The target was the calcineurin-like phosphoesterase domain-containing protein from Emiliania huxleyi, possibly just one domain of it.

Target sequence: MDHMQWYSVYGNHDYEAPDWRCGCLSDPKQCHQVQKHGARHRNTSWYMPSTYYHARPLPGVNIEVVALDMNAADASKSCPWLVQSEGCSPAQCLRTLAEREVASARMLRERVAANRGGNLLVVSHYPTDFLLGRRPGGIDTIGLLRSHETRISYFGGHRHATAAHESGYAGTASIAPNRNWLTGGGGGWACDGQQGFLVGEIMADGRAVNVETVLIDDARCCTDP

Starting minibinder: QKYWFNVVDGSIYHEPYTEEEKKKKKKKKKDGGEVTIDLNDPEDANLSVEELFKKGVELLLKQ

The two are predicted to dock like this:
């Protein structure tokens, strides 16, 4: 039976609107979308044991998903000035996101070391240019991606392409890692542009290859400004 | 043995709707590496996520 695991990450809008409390919770397992981990709908299940995590999606295949919470890189949109009456403040949200970025970078470092020779699908809401110059916990995140780029495929979001995906970019090779894609507009807010998703192949040895674009043309998007 | 995987931005939005682009672009170009699913076609307007992924793979394989 074909079963589809949905490996999810938080973007700035998840912190802003549907789960505004998540930035106030020191334990990411208390976040609303994380609490849905394991929930099923038809042939799909929600896989999100934390706001950052790693998983082996295919037993017996040497590939690993590494999901990063890099929302500290866009904190002004991820920590809205509106805060709850439970004593959460913008400053507390900023600290929480900074801690999750440190934890994400530490996890990435651990997984590239532990999964030596294996392939990594690194996913984050943010394209890698948002990571430039950032050193969470003293860790050069771009440097890690560059040092292991033969084994890393990076998938980011956040940007909504209008005329073409930056994905015409499969591989913005000037920013690490060399295999670097953007899945802009997959959430339906790219009314003017390139809604779509990426399809790739995982080989028996765990390599991710042949990443291609499926565009979605849907005139129903952006009914409200 | 091969496995398919799909990648989508994790942001969750309602399906926004705009009328501009006028339009209909039912004209598919069968260039390698990119295909389009037209959800303005009533036949495809209510595809589930699984159905979208399957259709995407089917279209890519036909190139």
């Amino acid at each position: 039976m074909d079963h589809m695991q949905w490996y999810s990450v938080y973007g700035n809008h998840d912190y802003e609107a549907p789960d505004w409390r998540c930035g106030c919770l020191s334990d990411p397992k208390q976040c609303h979308q994380v609490q849905k981990h394991g929930a099923r709908h038809r042939n799909t299940s929600w896989y999100m044991p934390s706001t950052y995590y790693h998983a082996r999606p295919l037993p017996g295949v040497n590939i690993e998903v590494v999901a990063l919470d890099m929302n500290a890189a866009d904190a002004s949109k991820s920590c809205p000035w509106l805060v709850q009456s439970e004593g959460c403040s913008p400053a507390q949200c900023l600290r929480t996101l900074a801690e999750r970025e440190v934890a994400s970078a530490r996890m990435l470092r651990e997984r590239v070391a532990a999964n030596r020779g294996g392939n990594l699908l690194v996913v984050s809401h943010y394209p890698t240019d948002f990571l430039l110059g950032r050193r969470p916990g003293g860790i050069d995140t771009i440097g890690l991606l560059r040092s292991h780029e033969t084994r890393i495929s990076y998938f980011g979001g956040h940007r909504h392409a209008t005329a073409a995906h930056e994905s015409g970019y499969a591989g913005t090779a000037s920013i690490a890692p060399n295999r670097n894609w953007l899945t802009g507009g997959g959430g339906g807010w790219a009314c003017d542009g390139q809604q779509g998703f990426l399809v790739g192949e995982i080989m028996a040895d765990g390599r991710a290859v042949n990443v291609e674009t499926v565009l979605i043309d849907d005139a129903r998007c952006c009914t409200d400004p | 043995q091969k496995y398919w995987f799909n990648v989508v931005d994790g942001s969750i939005y309602h399906e926004p709707y705009t009328e501009e682009e006028k339009k209909k672009k039912k004209k598919k170009k069968k260039d390698g590496g990119e295909v389009t699913i037209d959800l303005n076609d009533p036949e495809d307007a209510n595809l589930s996520v699984e159905e979208l992924f399957k259709k995407g793979v089917e279209l890519l394989l036909k190139q």

All structures here were computed rather than measured, so every effect on binding is a prediction.

## Mutant 1: E34L and A45D

With E34L and A45D, predicted binding deteriorated relative to the baseline, the best design so far. Binder Glu34 had rested against target Thr213 and Leu215, while the backbone of binder Ala45 had hydrogen-bonded to target Arg220. The mutant could not be placed reliably on the target, so neither change could be singled out.

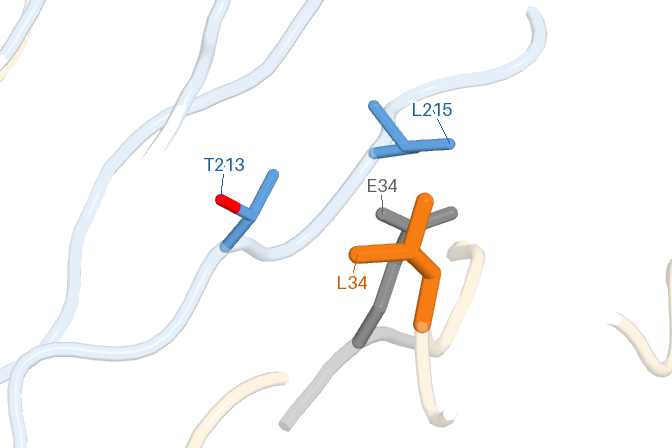
E34L beside target Thr213 and Leu215, with the old side chain gray, the new one orange and the target's residues blue. Here and below, any dashes link polar atoms that lie close in one sampled model; some don't hold up in repeat predictions, and the text doesn't count them.

## Mutant 2: T36V and D38E

Once T36V and D38E were introduced, the binder was predicted to bind more loosely. In the binder's third strand, Thr36 had touched target Leu215, and Asp38 had sat near the like-charged target Asp217. Valine removed a hydroxyl, and glutamate preserved the potentially repulsive charge. No dependable pose emerged to show which mattered.

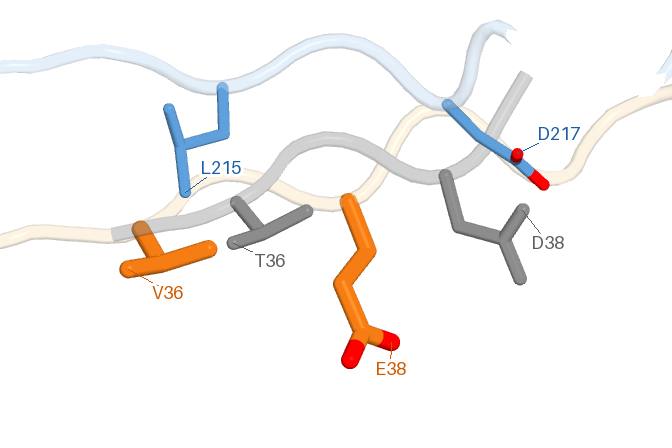
T36V and D38E with target Leu215 and Asp217.

## Mutant 3: V7I and P16E

Predicted binding with V7I and P16E held about level. Although the pose shifted, isoleucine in the binder's first strand kept valine's contacts with target Phe155 and Thr183 and its backbone hydrogen bond to target Leu198. Either branched, nonpolar side chain seemed to fit. Binder position 16 had no lasting contact before or after.

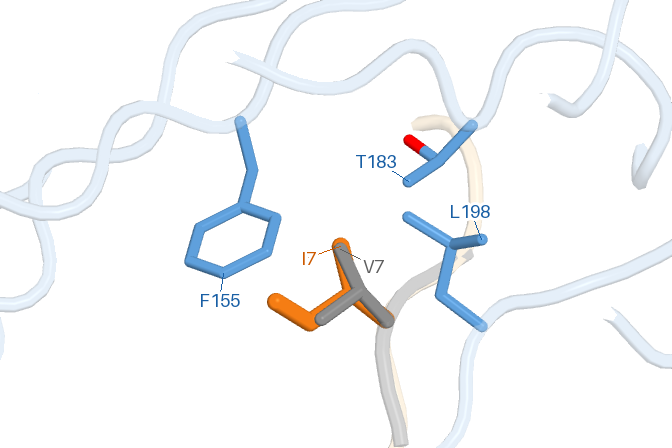
V7I with target Phe155, Thr183 and Leu198.

## Mutant 4: I37V and N40Y

In the mutant carrying I37V and N40Y, the modelled hold on the target was weaker. Binder Ile37 had lain against target Val214 and paired its backbone with Leu215 and Asp217. Binder Asn40 had hydrogen-bonded to target Asp217 and the Ala219 backbone. A shorter nonpolar side chain or a bulky ring replacing the amide could have unsettled this stretch, but the new pose was too uncertain to tell.

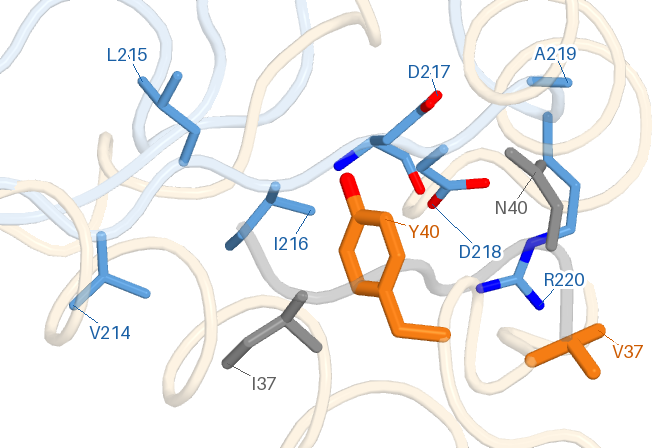
I37V and N40Y laid onto the baseline pose, along target Val214 to Arg220.

## Mutant 5: D9T and E34A

For D9T and E34A, the model expected binding to hold. The binder's loop residue Asp9 had hydrogen-bonded to target His125, His158 and Thr183, whereas threonine found no stable partner. Binder Ala34 still touched target Thr213 and Leu215, and binder Asn6 gained contact with target Phe197. Those hydrogen bonds were apparently dispensable, or their loss was offset.

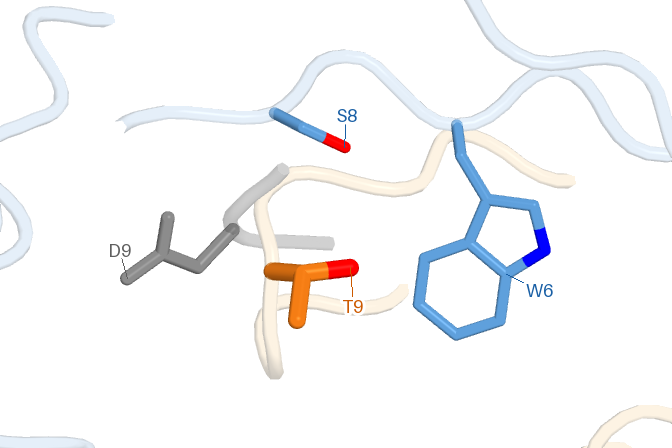
D9T, with the old binder laid onto the new pose, near target Trp6 and Ser8.

## Mutant 6: P16V and G33N

With P16V and G33N, predicted binding stayed close to the baseline. Binder position 16 again had no consistent partner. Binder Gly33 exchanged its backbone hydrogen bond with target Thr213 for an asparagine contact with target Glu212, suggesting some latitude in this loop.

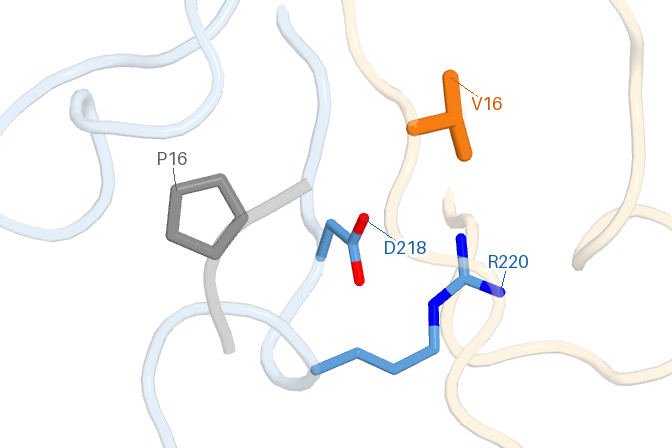
P16V, with the old binder laid onto the new pose, near target Asp218 and Arg220.

## Mutant 7: F5M and L60V

Once F5M and L60V were in place, the binder was expected to bind much as before. Binder Met5 retained the ring's contacts with target Leu121, Phe155, Gly200 and Ile202 but lost Glu201 and Ala208. Flexible, nonpolar methionine seemed an adequate substitute in this largely hydrophobic site. In the binder's second helix, the shorter Val60 lost target Val214, while binder Gln63 gained a hydrogen bond to target Glu212.

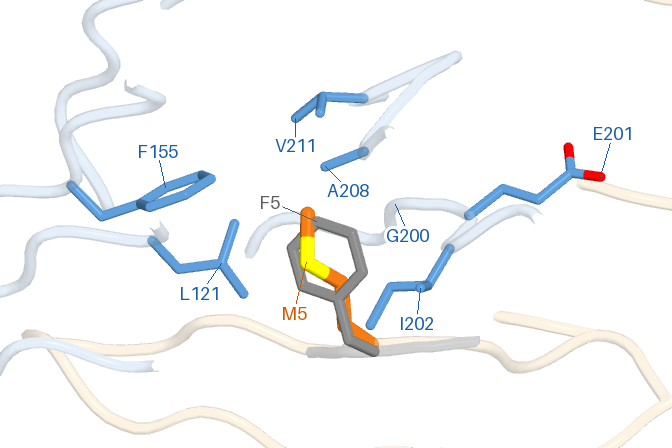
F5M among target Leu121, Phe155, Gly200, Ile202 and their neighbours.

## Mutant 8: N6R and F53L

Computed binding with N6R and F53L was essentially unchanged. Binder Asn6 had only grazed the target, whereas arginine leaned on target Val199. Binder Leu53 kept phenylalanine's contacts with target Trp6 and Phe197 but no longer reached Met4. Contacts also came and went elsewhere, so gains and losses may have cancelled.

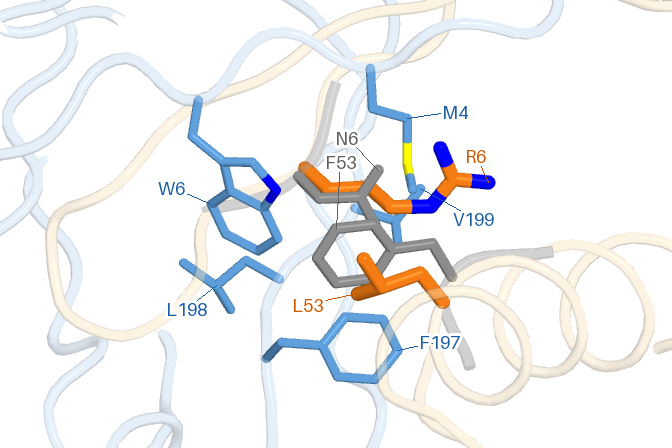
N6R and F53L with target Met4, Trp6, Phe197 and Val199.

## Mutant 9: G56Q and L60V

In the G56Q and L60V mutant, the predicted grip was weaker. Binder Gly56 had lain just within reach of target Phe197 and Val214, and binder Leu60 against Val199, Glu212 and Val214. The new arrangement was unresolved. Because L60V had been tolerated alongside F5M, crowding by glutamine where there had been no side chain was a plausible explanation.

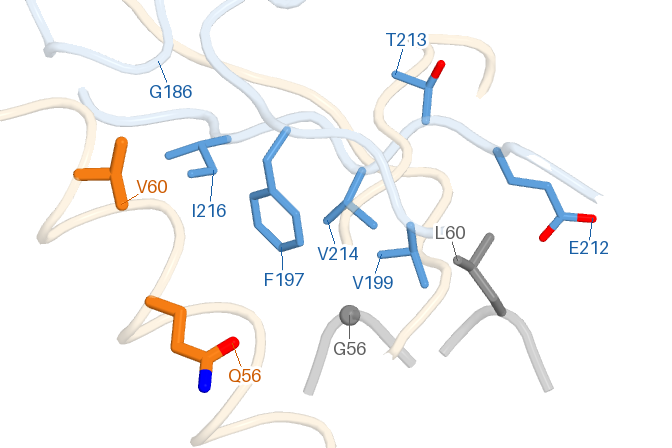
G56Q and L60V laid onto the baseline pose, near target Phe197, Val199, Glu212 and Val214.

## Mutant 10: Y13S and E34V

For Y13S and E34V, the model expected little change in binding. Binder Tyr13 had brushed target His160 and Trp189, and serine made no persistent contact. Binder Val34 kept target Thr213 and Leu215, as alanine had, so this position did not appear to need its charge.

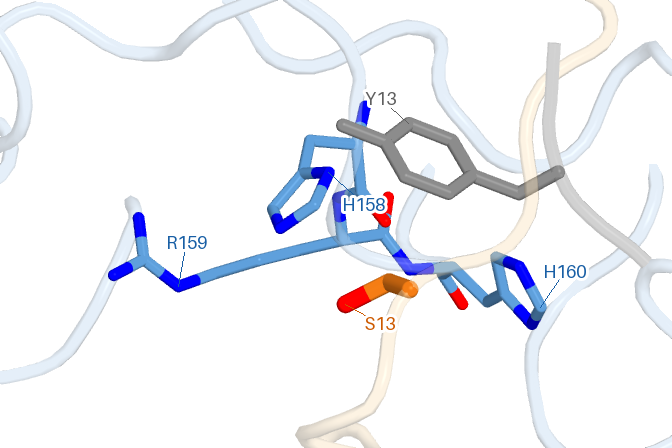
Y13S, with the old binder laid onto the new pose, near target His158, Arg159 and His160.

## Mutant 11: Y3D and Y13R

With Y3D and Y13R, modelled binding remained near the baseline. Binder Asp3 lost target Val61 but kept Leu58 and the backbone hydrogen bond to Ile202, which requires no particular side chain. Binder Arg13 merely skimmed target Trp189 and Ala190. The pose moved, and binder Phe53 lost target Trp6, without an evident net cost.

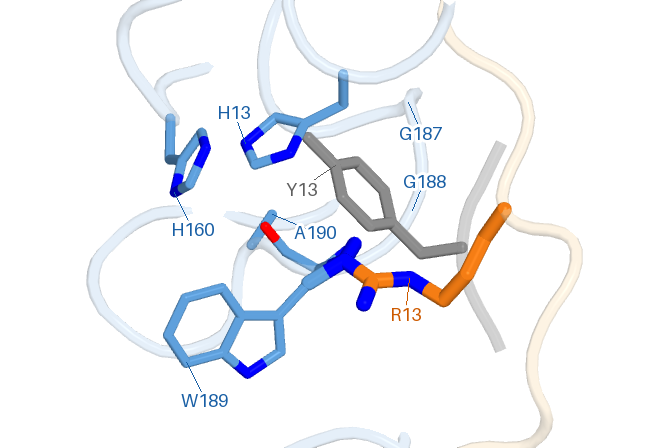
Y13R near target His160, Trp189 and Ala190.

## Mutant 12: S11G and I37E

Once S11G and I37E were made, the binder was predicted to bind less tightly, and its placement became uncertain. Binder Ser11 had scarcely met target His125, while binder Ile37 had covered target Val214. A charge against that nonpolar side chain could have been costly, although glycine might also have loosened the binder's second strand.

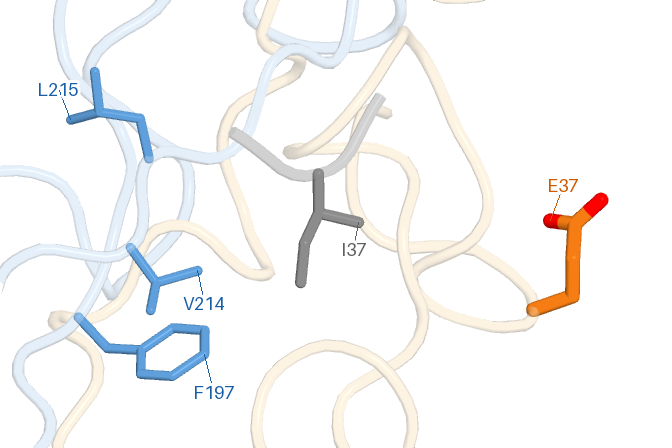
I37E laid onto the baseline pose, with target Phe197, Val214 and Leu215.

## Mutant 13: Y13D and L39I

Predicted binding with Y13D and L39I worsened, leaving no trustworthy pose. Binder Leu39 had nestled against target Ile216 and Asp218, with a backbone hydrogen bond to Asp217. Isoleucine branches closer to the backbone and might have fitted poorly. The binder's lightly engaged position 13 had accepted serine and arginine, but aspartate could not be ruled out as the cause.

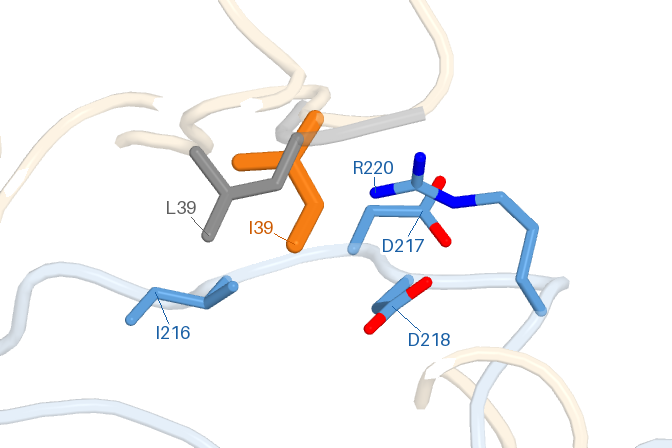
L39I with target Ile216, Asp217, Asp218 and Arg220.

## Mutant 14: K2E and E15Q

In the K2E and E15Q mutant, the computed hold on the target was stronger. Binder Glu2 gave up lysine's salt bridge to target Glu201 and kept the contact with Met203. Binder Gln15, now uncharged, came faintly into contact with target Met4. These contacts did not explain the gain. The mutant became the baseline.

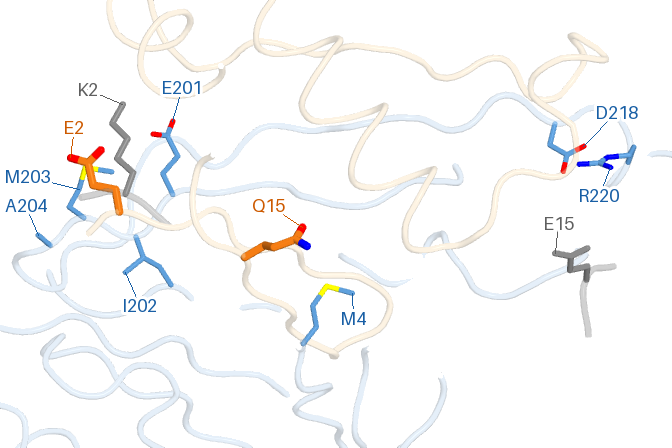
K2E and E15Q with target Met4, Glu201, Met203 and nearby residues.

## Mutant 15: Y13S and V57I

For Y13S and V57I, the model expected binding to rise. In the new baseline, binder Tyr13 lay against target Met4 and Trp6. Serine kept Trp6 and hydrogen-bonded to the target's Gln5 backbone, while binder Ser11 gained contact with target Ser8. Binder position 57 stayed at the fringe of target Val199.

Y13S had shown no benefit alongside E34V, when position 13 faced a different patch. A small hydroxyl may have suited its new surroundings, though V57I could have contributed. Both changes were carried forward.

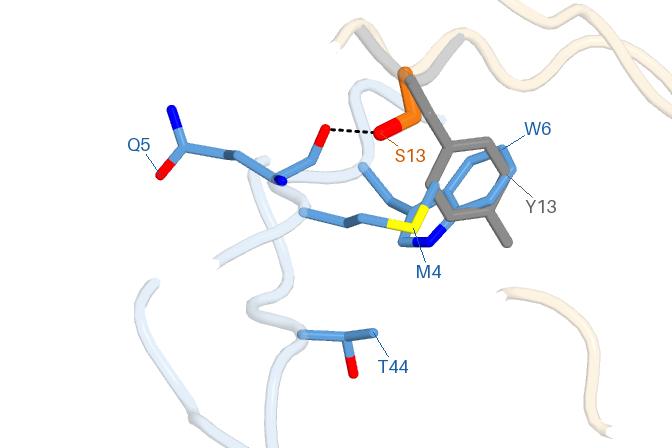
Y13S with target Met4, Gln5, Trp6 and Thr44.

## Mutant 16: N6M and V8I

With N6M and V8I, predicted binding improved greatly over the baseline. Where binder Asn6 had made only glancing contacts, methionine settled against target Trp6 and Phe197. Binder Ile8 kept valine's contacts with those same rings and also reached target Gly186. Elsewhere, binder Gln15 and Pro16 engaged target Asp2, while binder Gly32 lost a hydrogen bond to target Glu212.

Fuller nonpolar coverage of the aromatic patch probably helped, though neither change was tested alone. Both entered the baseline.

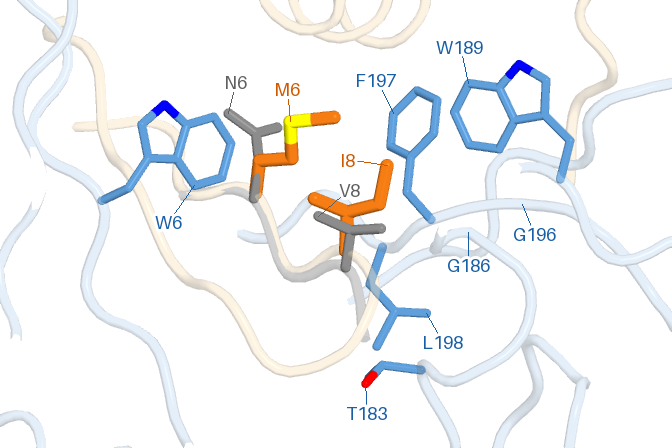
N6M and V8I with target Trp6, Gly186, Phe197 and their neighbours.

## Mutant 17: D9Y and L60V

Once D9Y and L60V were introduced, the binder was predicted to bind far more loosely. Binder Tyr9 reached target Trp6 and Phe197 but lost aspartate's backbone hydrogen bond to Thr183, and binder Val60 lost target Val199. The pose shifted, with binder Trp4 taking over Tyr3's contacts with target Leu58 and Ile202, as though the first strand had slipped.

Threonine at position 9 and L60V had each been tolerated in earlier backgrounds, so tyrosine's bulk was the likelier cause. The baseline was retained.

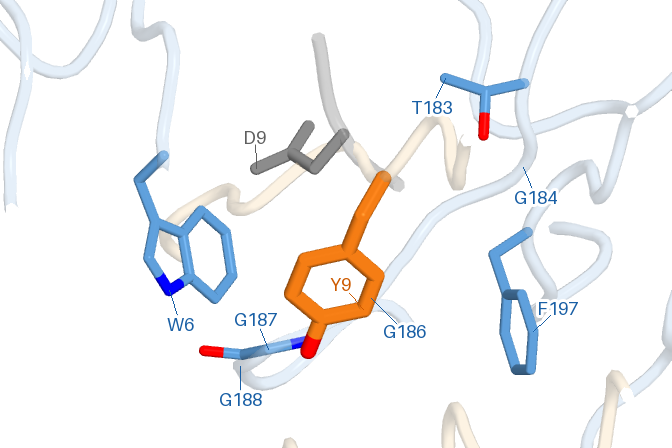
D9Y with target Trp6, Thr183, Gly186, Gly187 and Phe197.

## Mutant 18: I12L and Q15V

Modelled binding with I12L and Q15V held roughly steady. Binder Leu12 kept target Leu121 and the backbone pairing with Tyr7 but lost Val123. Binder Val15 kept target Met4 while losing Met1 and Asp2, and binder Val7 lost its side-chain contact with target Leu198. These contacts appeared expendable, but with no gain the baseline stood.

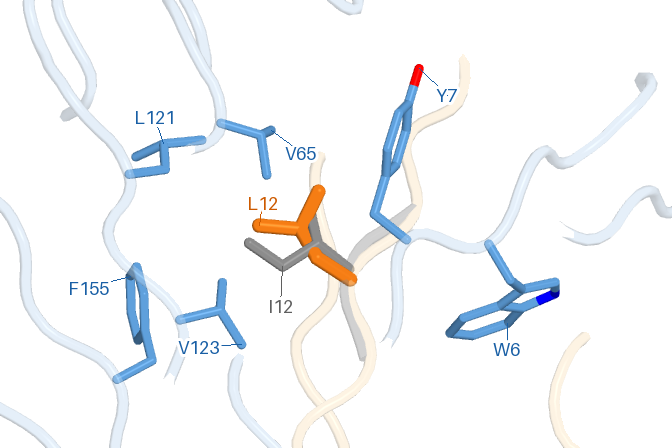
I12L with target Tyr7, Leu121, Val123 and Phe155.

## The resulting design

The best design was mutant 16, carrying K2E, N6M, V8I, Y13S, E15Q and V57I. Its interface was modelled with confidence, and its predicted binding was far better than that of the starting design.

Final sequence: QEYWFMVIDGSISHQPYTEEEKKKKKKKKKDGGEVTIDLNDPEDANLSVEELFKKGIELLLKQ

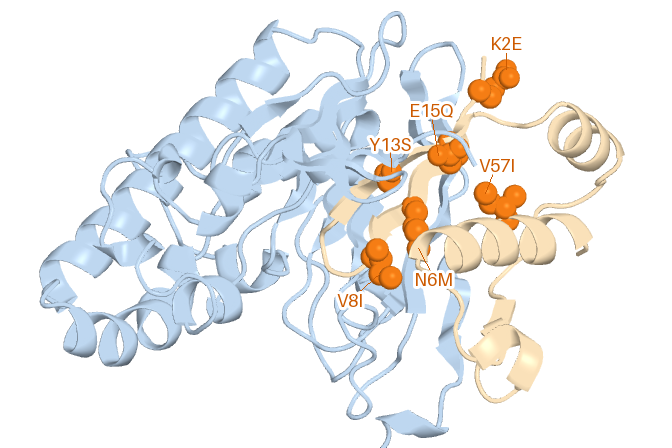
The whole complex, with the target pale blue, the binder pale orange and side chains that differ from the start as orange spheres.

The predictions favored a binder that paired its backbone with three stretches of the target: binder positions 3, 5 and 7 with target Ile202, Gly200 and Leu198; binder 12 and 13 with target Tyr7 and Gln5; and binder 35 to 39 with target Thr213 to Asp217.

Over that framework, they favored nonpolar side chains. Methionine at binder position 6 and isoleucine at 8 covered target Trp6 and Phe197, supported by binder Val49 and Leu52. Phenylalanine or methionine at binder 5, and valine or isoleucine at 7, suited the site around target Phe155. Small polar residues served at binder 13 and 40, where serine and asparagine hydrogen-bonded to the target's backbone. Binder positions 3, 16 and 34 appeared permissive, and the salt bridge from position 2 was unnecessary.

The models argued for avoiding a large ring at binder position 9, added bulk at 56 and a charge at 37, and for leaving binder residues 36 to 40 and Ala45 alone. Each warning came from paired changes, so the blame on any single position remained an inference.